User: The target is a VRR-NUC domain-containing protein, possibly just one domain of it, and the design is a 66-residue minibinder.

Target: MAAEKNFENRVKAYLKSKGVWYIKYWGGARFTKSGIPDLLACVNGKFVAIELKAPNGKPSELQLYTIEQIKKAGGKAFVLYPKDFNKFKEWMEHEM

Starting binder: MTFEEYMEDLEELEKESKNESEKIMAKGSMVLYKIIYEGGDSLSDEEITELLAKIVKMNKEINKKQ

Backbone model:
């Protein structure tokens, strides 16, 4: 079972149910090694980047670097675990 | 899925955009992915991140005007 893929599907279904516009990052070829977060969403005009992880997953140094550069540029970015999914949904509804 | 199919998906997302912030993200992402795809291994991980950060900054500036 691919726990991270299952979590990704849950997050995408949630975003779709709320009408949130987002881009699913494509991981083909050169892109599999980049630090670009899995989902790039527009929430009330704000750039929100989300790196999805399975419960035991750890972000790479490149993924963390990319998250910090997004934040420095004025966006929002973070790593999201399944245990925090309910908190994420609450946060999203306040931001919409 | 192929790169061309993905680019078509991004074009559709741009058409479905509801505001200038979404449009900037879609257009910027299409440009970024094309640069990465055409540039291959000649781009560093840092350069890719810098290009993404430019899209974020452009979105921030547009969001201030809304």

How does the binder sit?

Expert: Its first helix lies along the target's W21, I23 and W26. The second sets M25 among the target's W21, L40, A41, C42 and F47, and reaches the loop carrying F31. The third runs along the target helix from L62 to A73. All structures and outcomes here are computed, not measured in an assay.

User: Each step alters the parent, meaning the best design so far. Binder L32 rests against the target's I36. Does L to V at position 32 reduce predicted affinity?

Expert: Yes, sharply, and no reliable pose emerges. Valine may be too short to reach that hydrophobic partner.

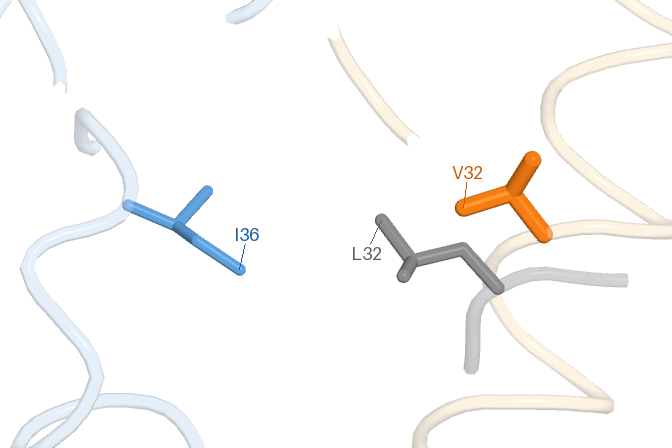
L to V at position 32 beside target I36, with the old side chain gray, the new one orange and the target blue. Here and below, any dashes link polar atoms that lie close in one sampled model; a bond that most other predictions lack is treated as absent in the text.

User: Binder F3 touches the target's W26 and F31, while I55 grazes its F47. Are F to M at position 3 and I to E at position 55 a predicted improvement?

Expert: No, a large step backward, with no trustworthy pose. Losing an aromatic ring or placing a charge near F47 could each be responsible.

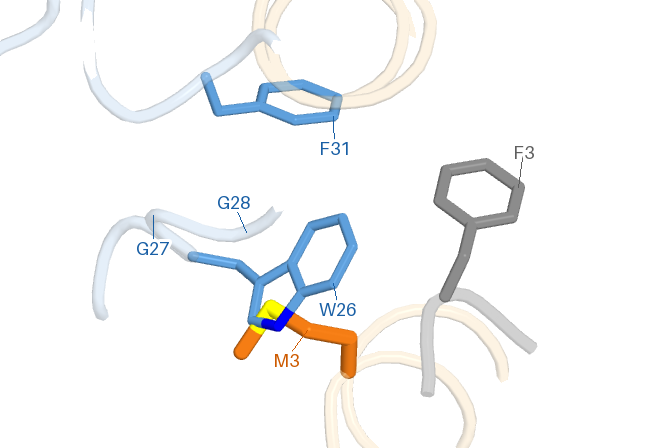
F to M at position 3, overlaid on the parent's pose, near target W26 and F31.

User: Binder L10 contacts the target's I23. How does L to M at position 10 alter modelled recognition?

Expert: It worsens greatly, leaving the placement uncertain. Branched leucine may fit I23 better than flexible methionine does.

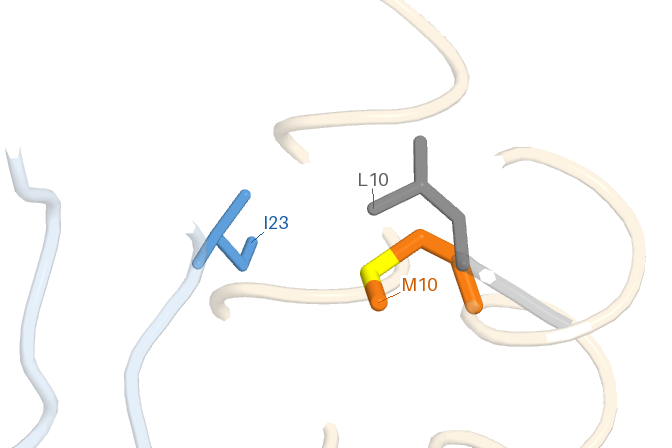
L to M at position 10, overlaid on the parent's pose, beside target I23.

User: Binder I36 leans on the target's F31. Would I to T at position 36 give a better predicted hit?

Expert: No, a major setback, without a dependable pose. A smaller side chain bearing a hydroxyl probably suits that aromatic neighbour poorly.

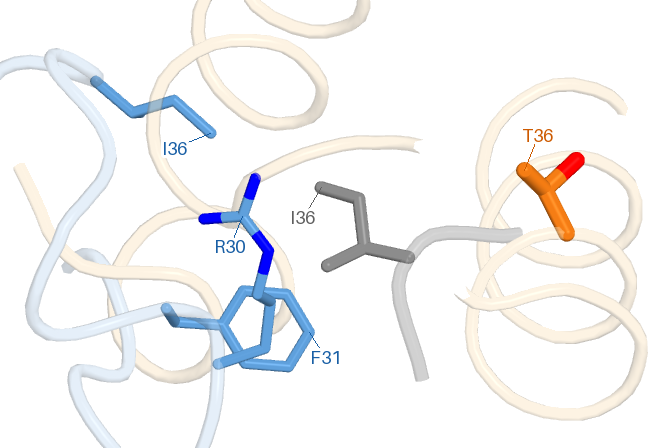
I to T at position 36, overlaid on the parent's pose, near target R30, F31 and I36.

User: Binder S29 skims the target's I23 and L40, and D45 touches its L62. Do S to N at position 29 and D to Y at position 45 lower predicted affinity?

Expert: Yes, steeply, and the complex cannot be modelled confidently. Both add bulk, so either might crowd the interface.

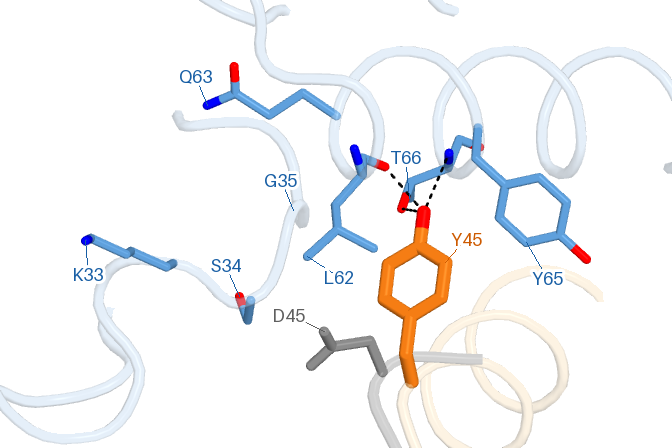
D to Y at position 45 near target K33, S34 and L62.

User: Binder S21 touches the target's G45 and hydrogen-bonds to its backbone, and L32 meets its I36. Are S to K at position 21 and L to F at position 32 expected to beat the parent?

Expert: No, they fall far behind, with no convincing pose. Position 32 may need leucine's particular shape, given the valine result, but lysine could also be the cause.

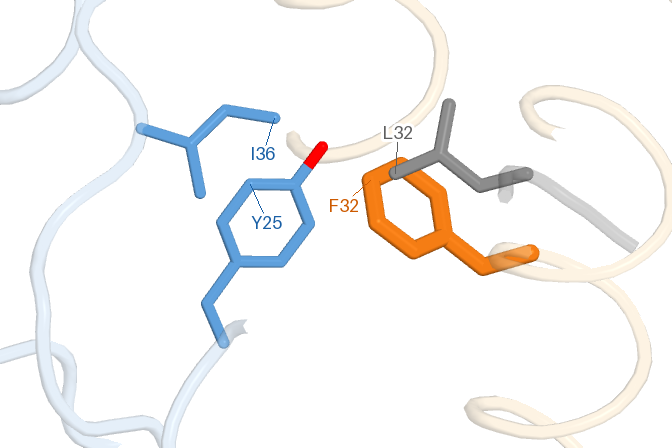
L to F at position 32 beside target Y25 and I36.

User: Binder E22 lies against the target's W21 and C42. What does E to M at position 22 do to modelled recognition?

Expert: Recognition worsens. Methionine keeps both partners and binder N63 gains a hydrogen bond to the target's G45 backbone, but binder L13 loses its backbone bond to W21. Extra hydrophobicity seems not to help here.

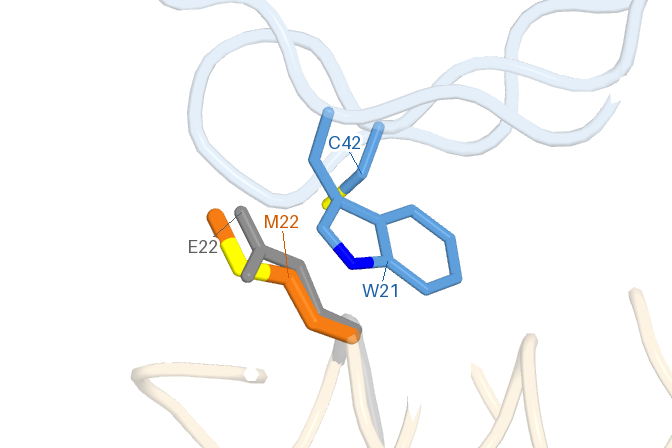
E to M at position 22 beside target W21 and C42.

User: Binder Y33 contacts the target's Y25 and F31, and I48 its I36. Would Y to N at position 33 with I to M at position 48 improve the predicted hit?

Expert: No, a setback. N33 keeps Y25 but loses F31, and M48 shifts to the target's S34. The target's W21 also trades its hydrogen bond with binder L13 for one with S17. Reduced hydrophobic packing may explain it, though neither substitution is isolated.

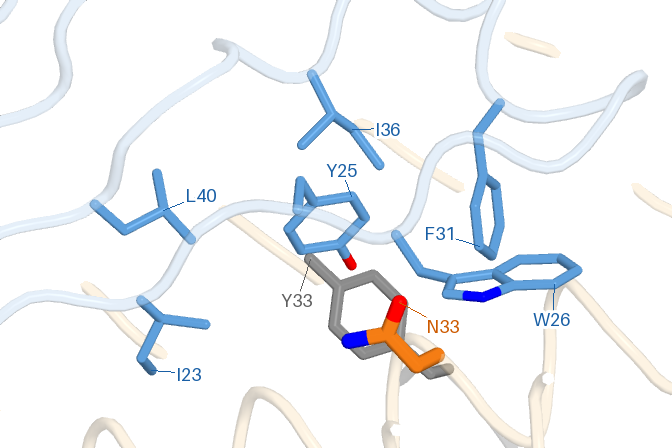
Y to N at position 33 near target Y25, W26 and F31.

User: Binder L13 touches the target's W21 and I23, with a backbone hydrogen bond to W21, which binder E16 only brushes. Do L to I at position 13 and E to F at position 16 weaken predicted binding?

Expert: Yes, greatly, and no reliable pose remains. Either isoleucine's branching near the backbone or phenylalanine's bulk could disturb the fit around W21.

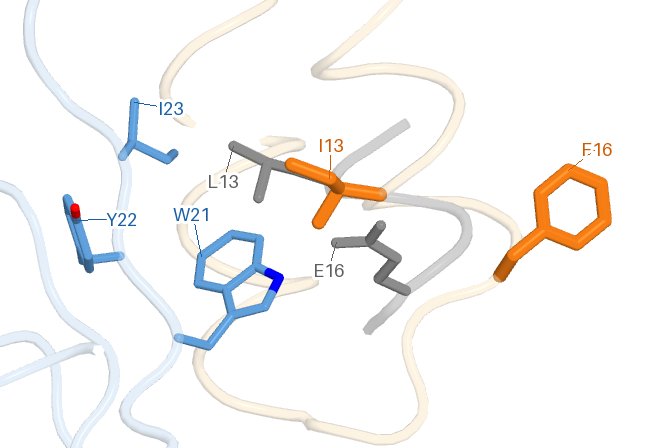
L to I at position 13 and E to F at position 16, overlaid on the parent's pose, near target W21 and I23.

User: Binder D45 touches the target's L62. Is D to E at position 45 a predicted improvement?

Expert: No, it is far worse, with the placement unresolved. The charge is unchanged, so length may matter, but the contacts do not explain so large an effect.

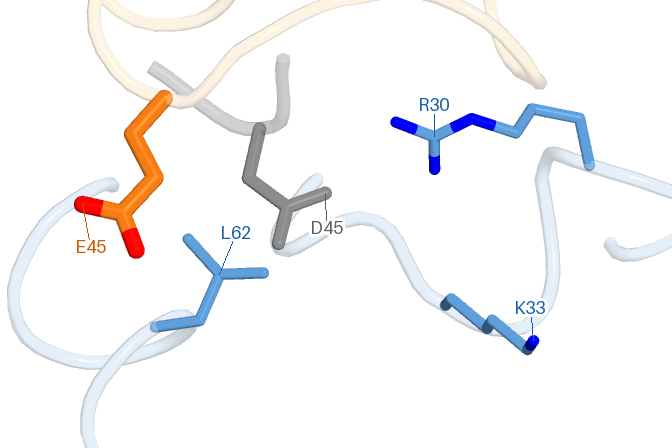
D to E at position 45, overlaid on the parent's pose, near target R30, K33 and L62.

User: Binder E22 meets the target's W21 and C42, and K57 scarcely reaches its A73. How do E to Q at position 22 and K to R at position 57 affect modelled recognition?

Expert: Recognition improves, and this becomes the parent. Q22 keeps both contacts, while R57 settles against A73. Binder S29 and L32 gain the target's Y25, and I48 its R30, though binder F3 loses W26 and Y37 loses F31. A neutral amide or arginine's longer reach may help, but the credit cannot be divided.

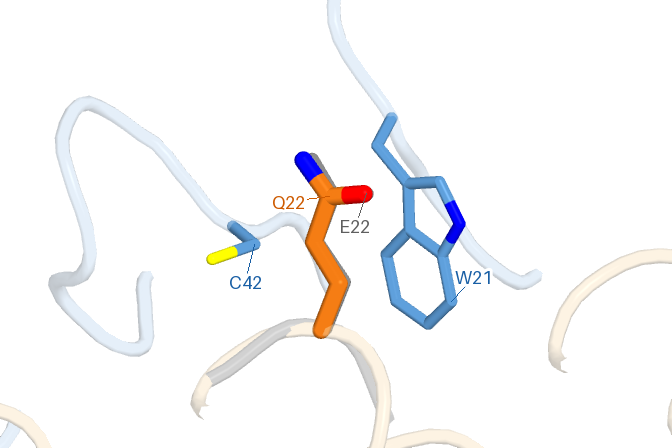
E to Q at position 22 beside target W21 and C42.

User: Binder S17 grazes the target's W21, and A26 sits against it. Would S to N at position 17 with A to G at position 26 make a better predicted hit?

Expert: No, a severe setback. N17 hydrogen-bonds to W21, but G26 hardly touches it. Binder L13 loses its bond to W21, while L10 and M25 lose the target's I23 and L40 respectively. Glycine may loosen the helix and its packing, although asparagine could contribute.

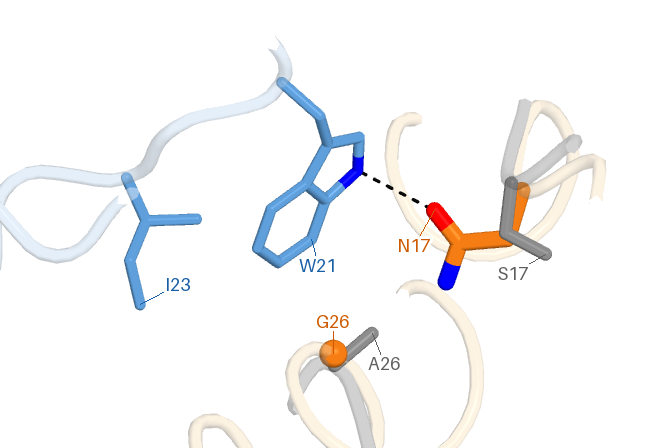
S to N at position 17 and A to G at position 26 near target W21 and I23.

User: Binder S21 bonds to the target's G45 backbone. Binder T49 touches the target's Y65, T66 and Q69, hydrogen-bonding to T66. Do S to T at position 21 and T to Y at position 49 reduce predicted affinity?

Expert: Yes, heavily, with no credible pose. Tyrosine may be too large between the helices, though the added branch at position 21 could matter too.

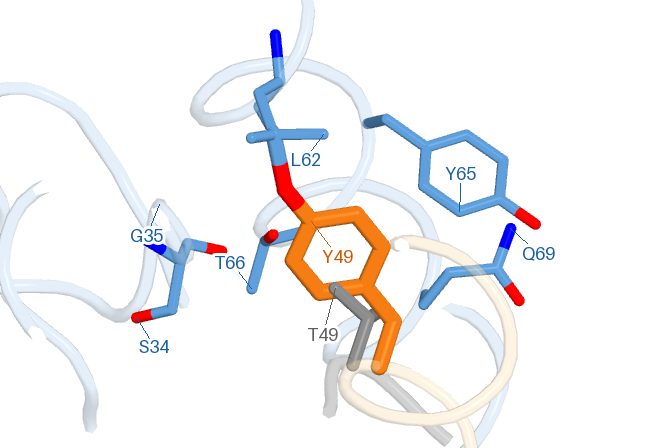
T to Y at position 49 near target Y65, T66 and Q69.

User: In this parent, binder I36 touches the target's R30 and F31, and I48 its R30, S34 and I36. Are I to V at position 36 and I to E at position 48 predicted to be better?

Expert: Yes, an improvement, and both carry forward. V36 retains only R30. E48 forms a salt bridge with R30, hydrogen-bonds to the target's Y25 and S34, and still touches its I36. Binder Y33 leaves F31 and bonds to the target's W26 and A29 backbones, while binder S29 loses Y25. Glutamate plausibly satisfies these polar neighbours as isoleucine cannot, but valine's share is unknown.

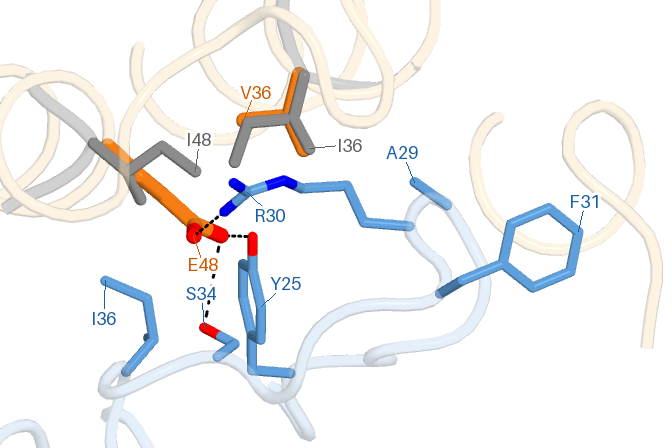
I to V at position 36 and I to E at position 48 near target Y25, R30 and S34.

User: Binder S21 still bonds to the target's G45, and A26 touches its W21. How do S to V at position 21 and A to N at position 26 change modelled recognition?

Expert: It deteriorates badly, and the pose is uncertain. Valine removes a polar group and asparagine may crowd W21, so either could be at fault.

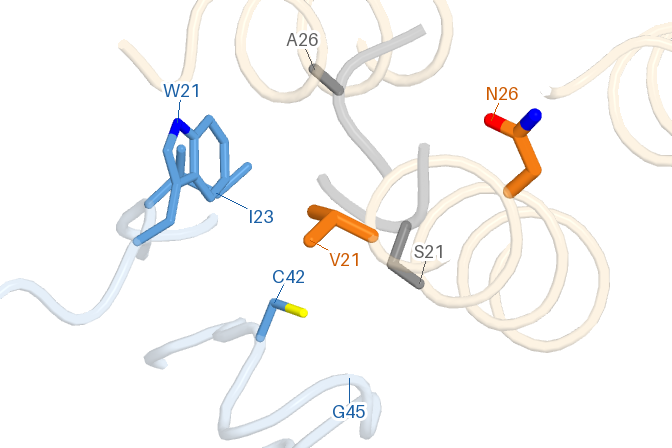
S to V at position 21 and A to N at position 26 near target W21 and G45.

User: Binder T49 contacts the target's Y65, T66 and Q69. Would T to I at position 49 improve the predicted hit?

Expert: No, it is a lateral change, so the parent stays. Isoleucine keeps those neighbours without threonine's hydrogen bond to T66, suggesting that shape matters more than that bond.

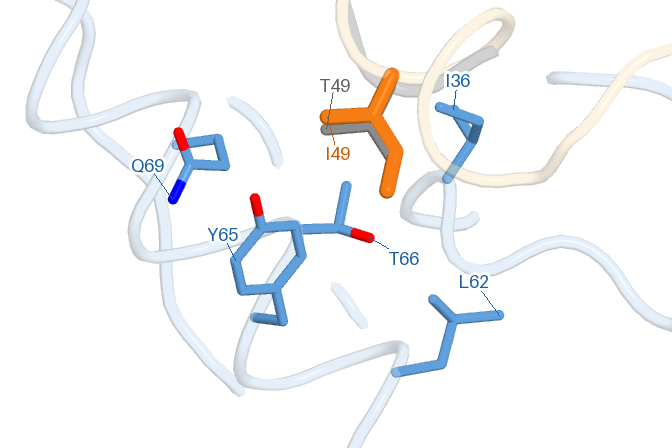
T to I at position 49 beside target Y65, T66 and Q69.

User: With the same starting contacts, does T to H at position 49 lower predicted affinity?

Expert: Yes, by a lot. Histidine still hydrogen-bonds to the target's T66, but exchanges Q69 for L62, and binder Y33 and Y37 lose the target's A29. A ring here may push the binder out of position.

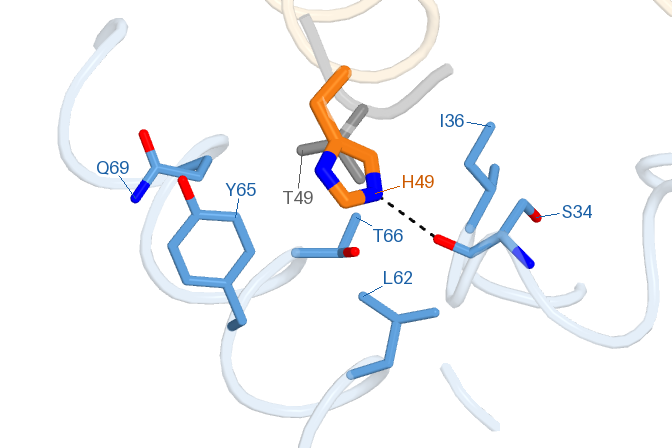
T to H at position 49 near target L62, Y65 and T66.

User: Binder S21 has its hydrogen bond to the target's G45. Is S to Q at position 21 expected to improve on the parent?

Expert: Yes, and it becomes the new parent. Glutamine touches G45 without that bond, and binder N63 loses some packing there. The contacts do not explain the gain, although glutamine generally suits helices better than serine.

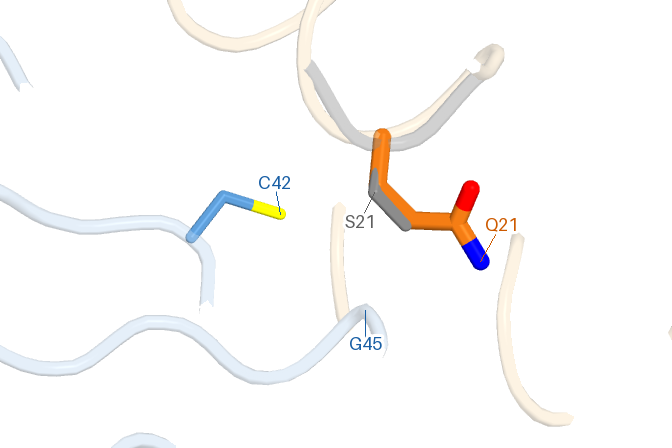
S to Q at position 21 near target C42 and G45.

User: Binder Q21 now rests on the target's G45. How does Q to L at position 21 alter modelled recognition?

Expert: It worsens greatly. Leucine still touches G45, but binder N59 loses its hydrogen bond to that backbone. This spot may prefer an uncharged polar side chain.

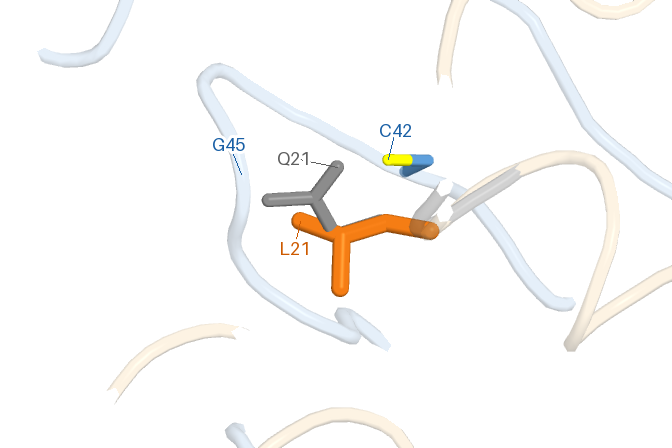
Q to L at position 21 near target C42 and G45.

User: Which design comes out best?

Expert: The one carrying Q21, Q22, V36, E48 and R57. It is predicted to be far better than the start, with a confidently modelled interface.

Final binder: MTFEEYMEDLEELEKESKNEQQKIMAKGSMVLYKIVYEGGDSLSDEEETELLAKIVRMNKEINKKQ

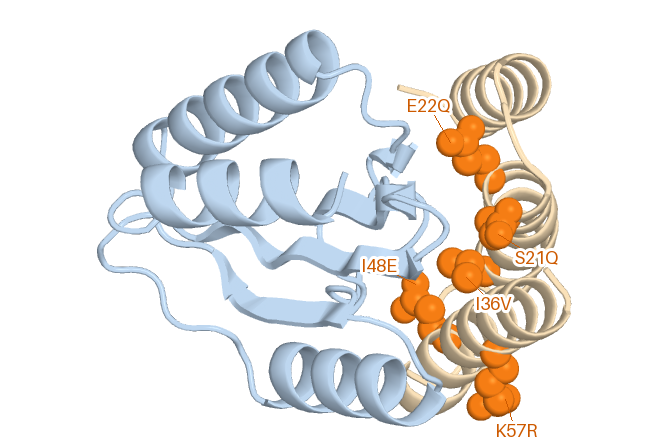
The final complex, with the target pale blue, the binder pale orange and the side chains that differ from the start as orange spheres.

User: What does this target want from a binder?

Expert: The predictions favor hydrophobic packing with well-placed polar groups around it. Binder L10, L13, M25 and A26 cover the patch around the target's W21 and I23, L32 and Y33 meet its Y25, and L52 and V56 cover its F47 and I70. Several of these are never varied alone, so their importance is inferred from contacts.

Around the target's R30, the predictions favor short, acidic D45 and, alongside V36, a glutamate at binder position 48. Near the target's G45 and C42, they favor glutamine at binder positions 21 and 22, the latter seen only together with R57. Binder position 49 takes a compact, branched residue, threonine or isoleucine.

They disfavor rings at binder position 49, longer side chains at 45, threonine at 36, leucine at 21 and methionine at 22. Even conservative replacements of the leucines at 10 and 32 are predicted to cost heavily.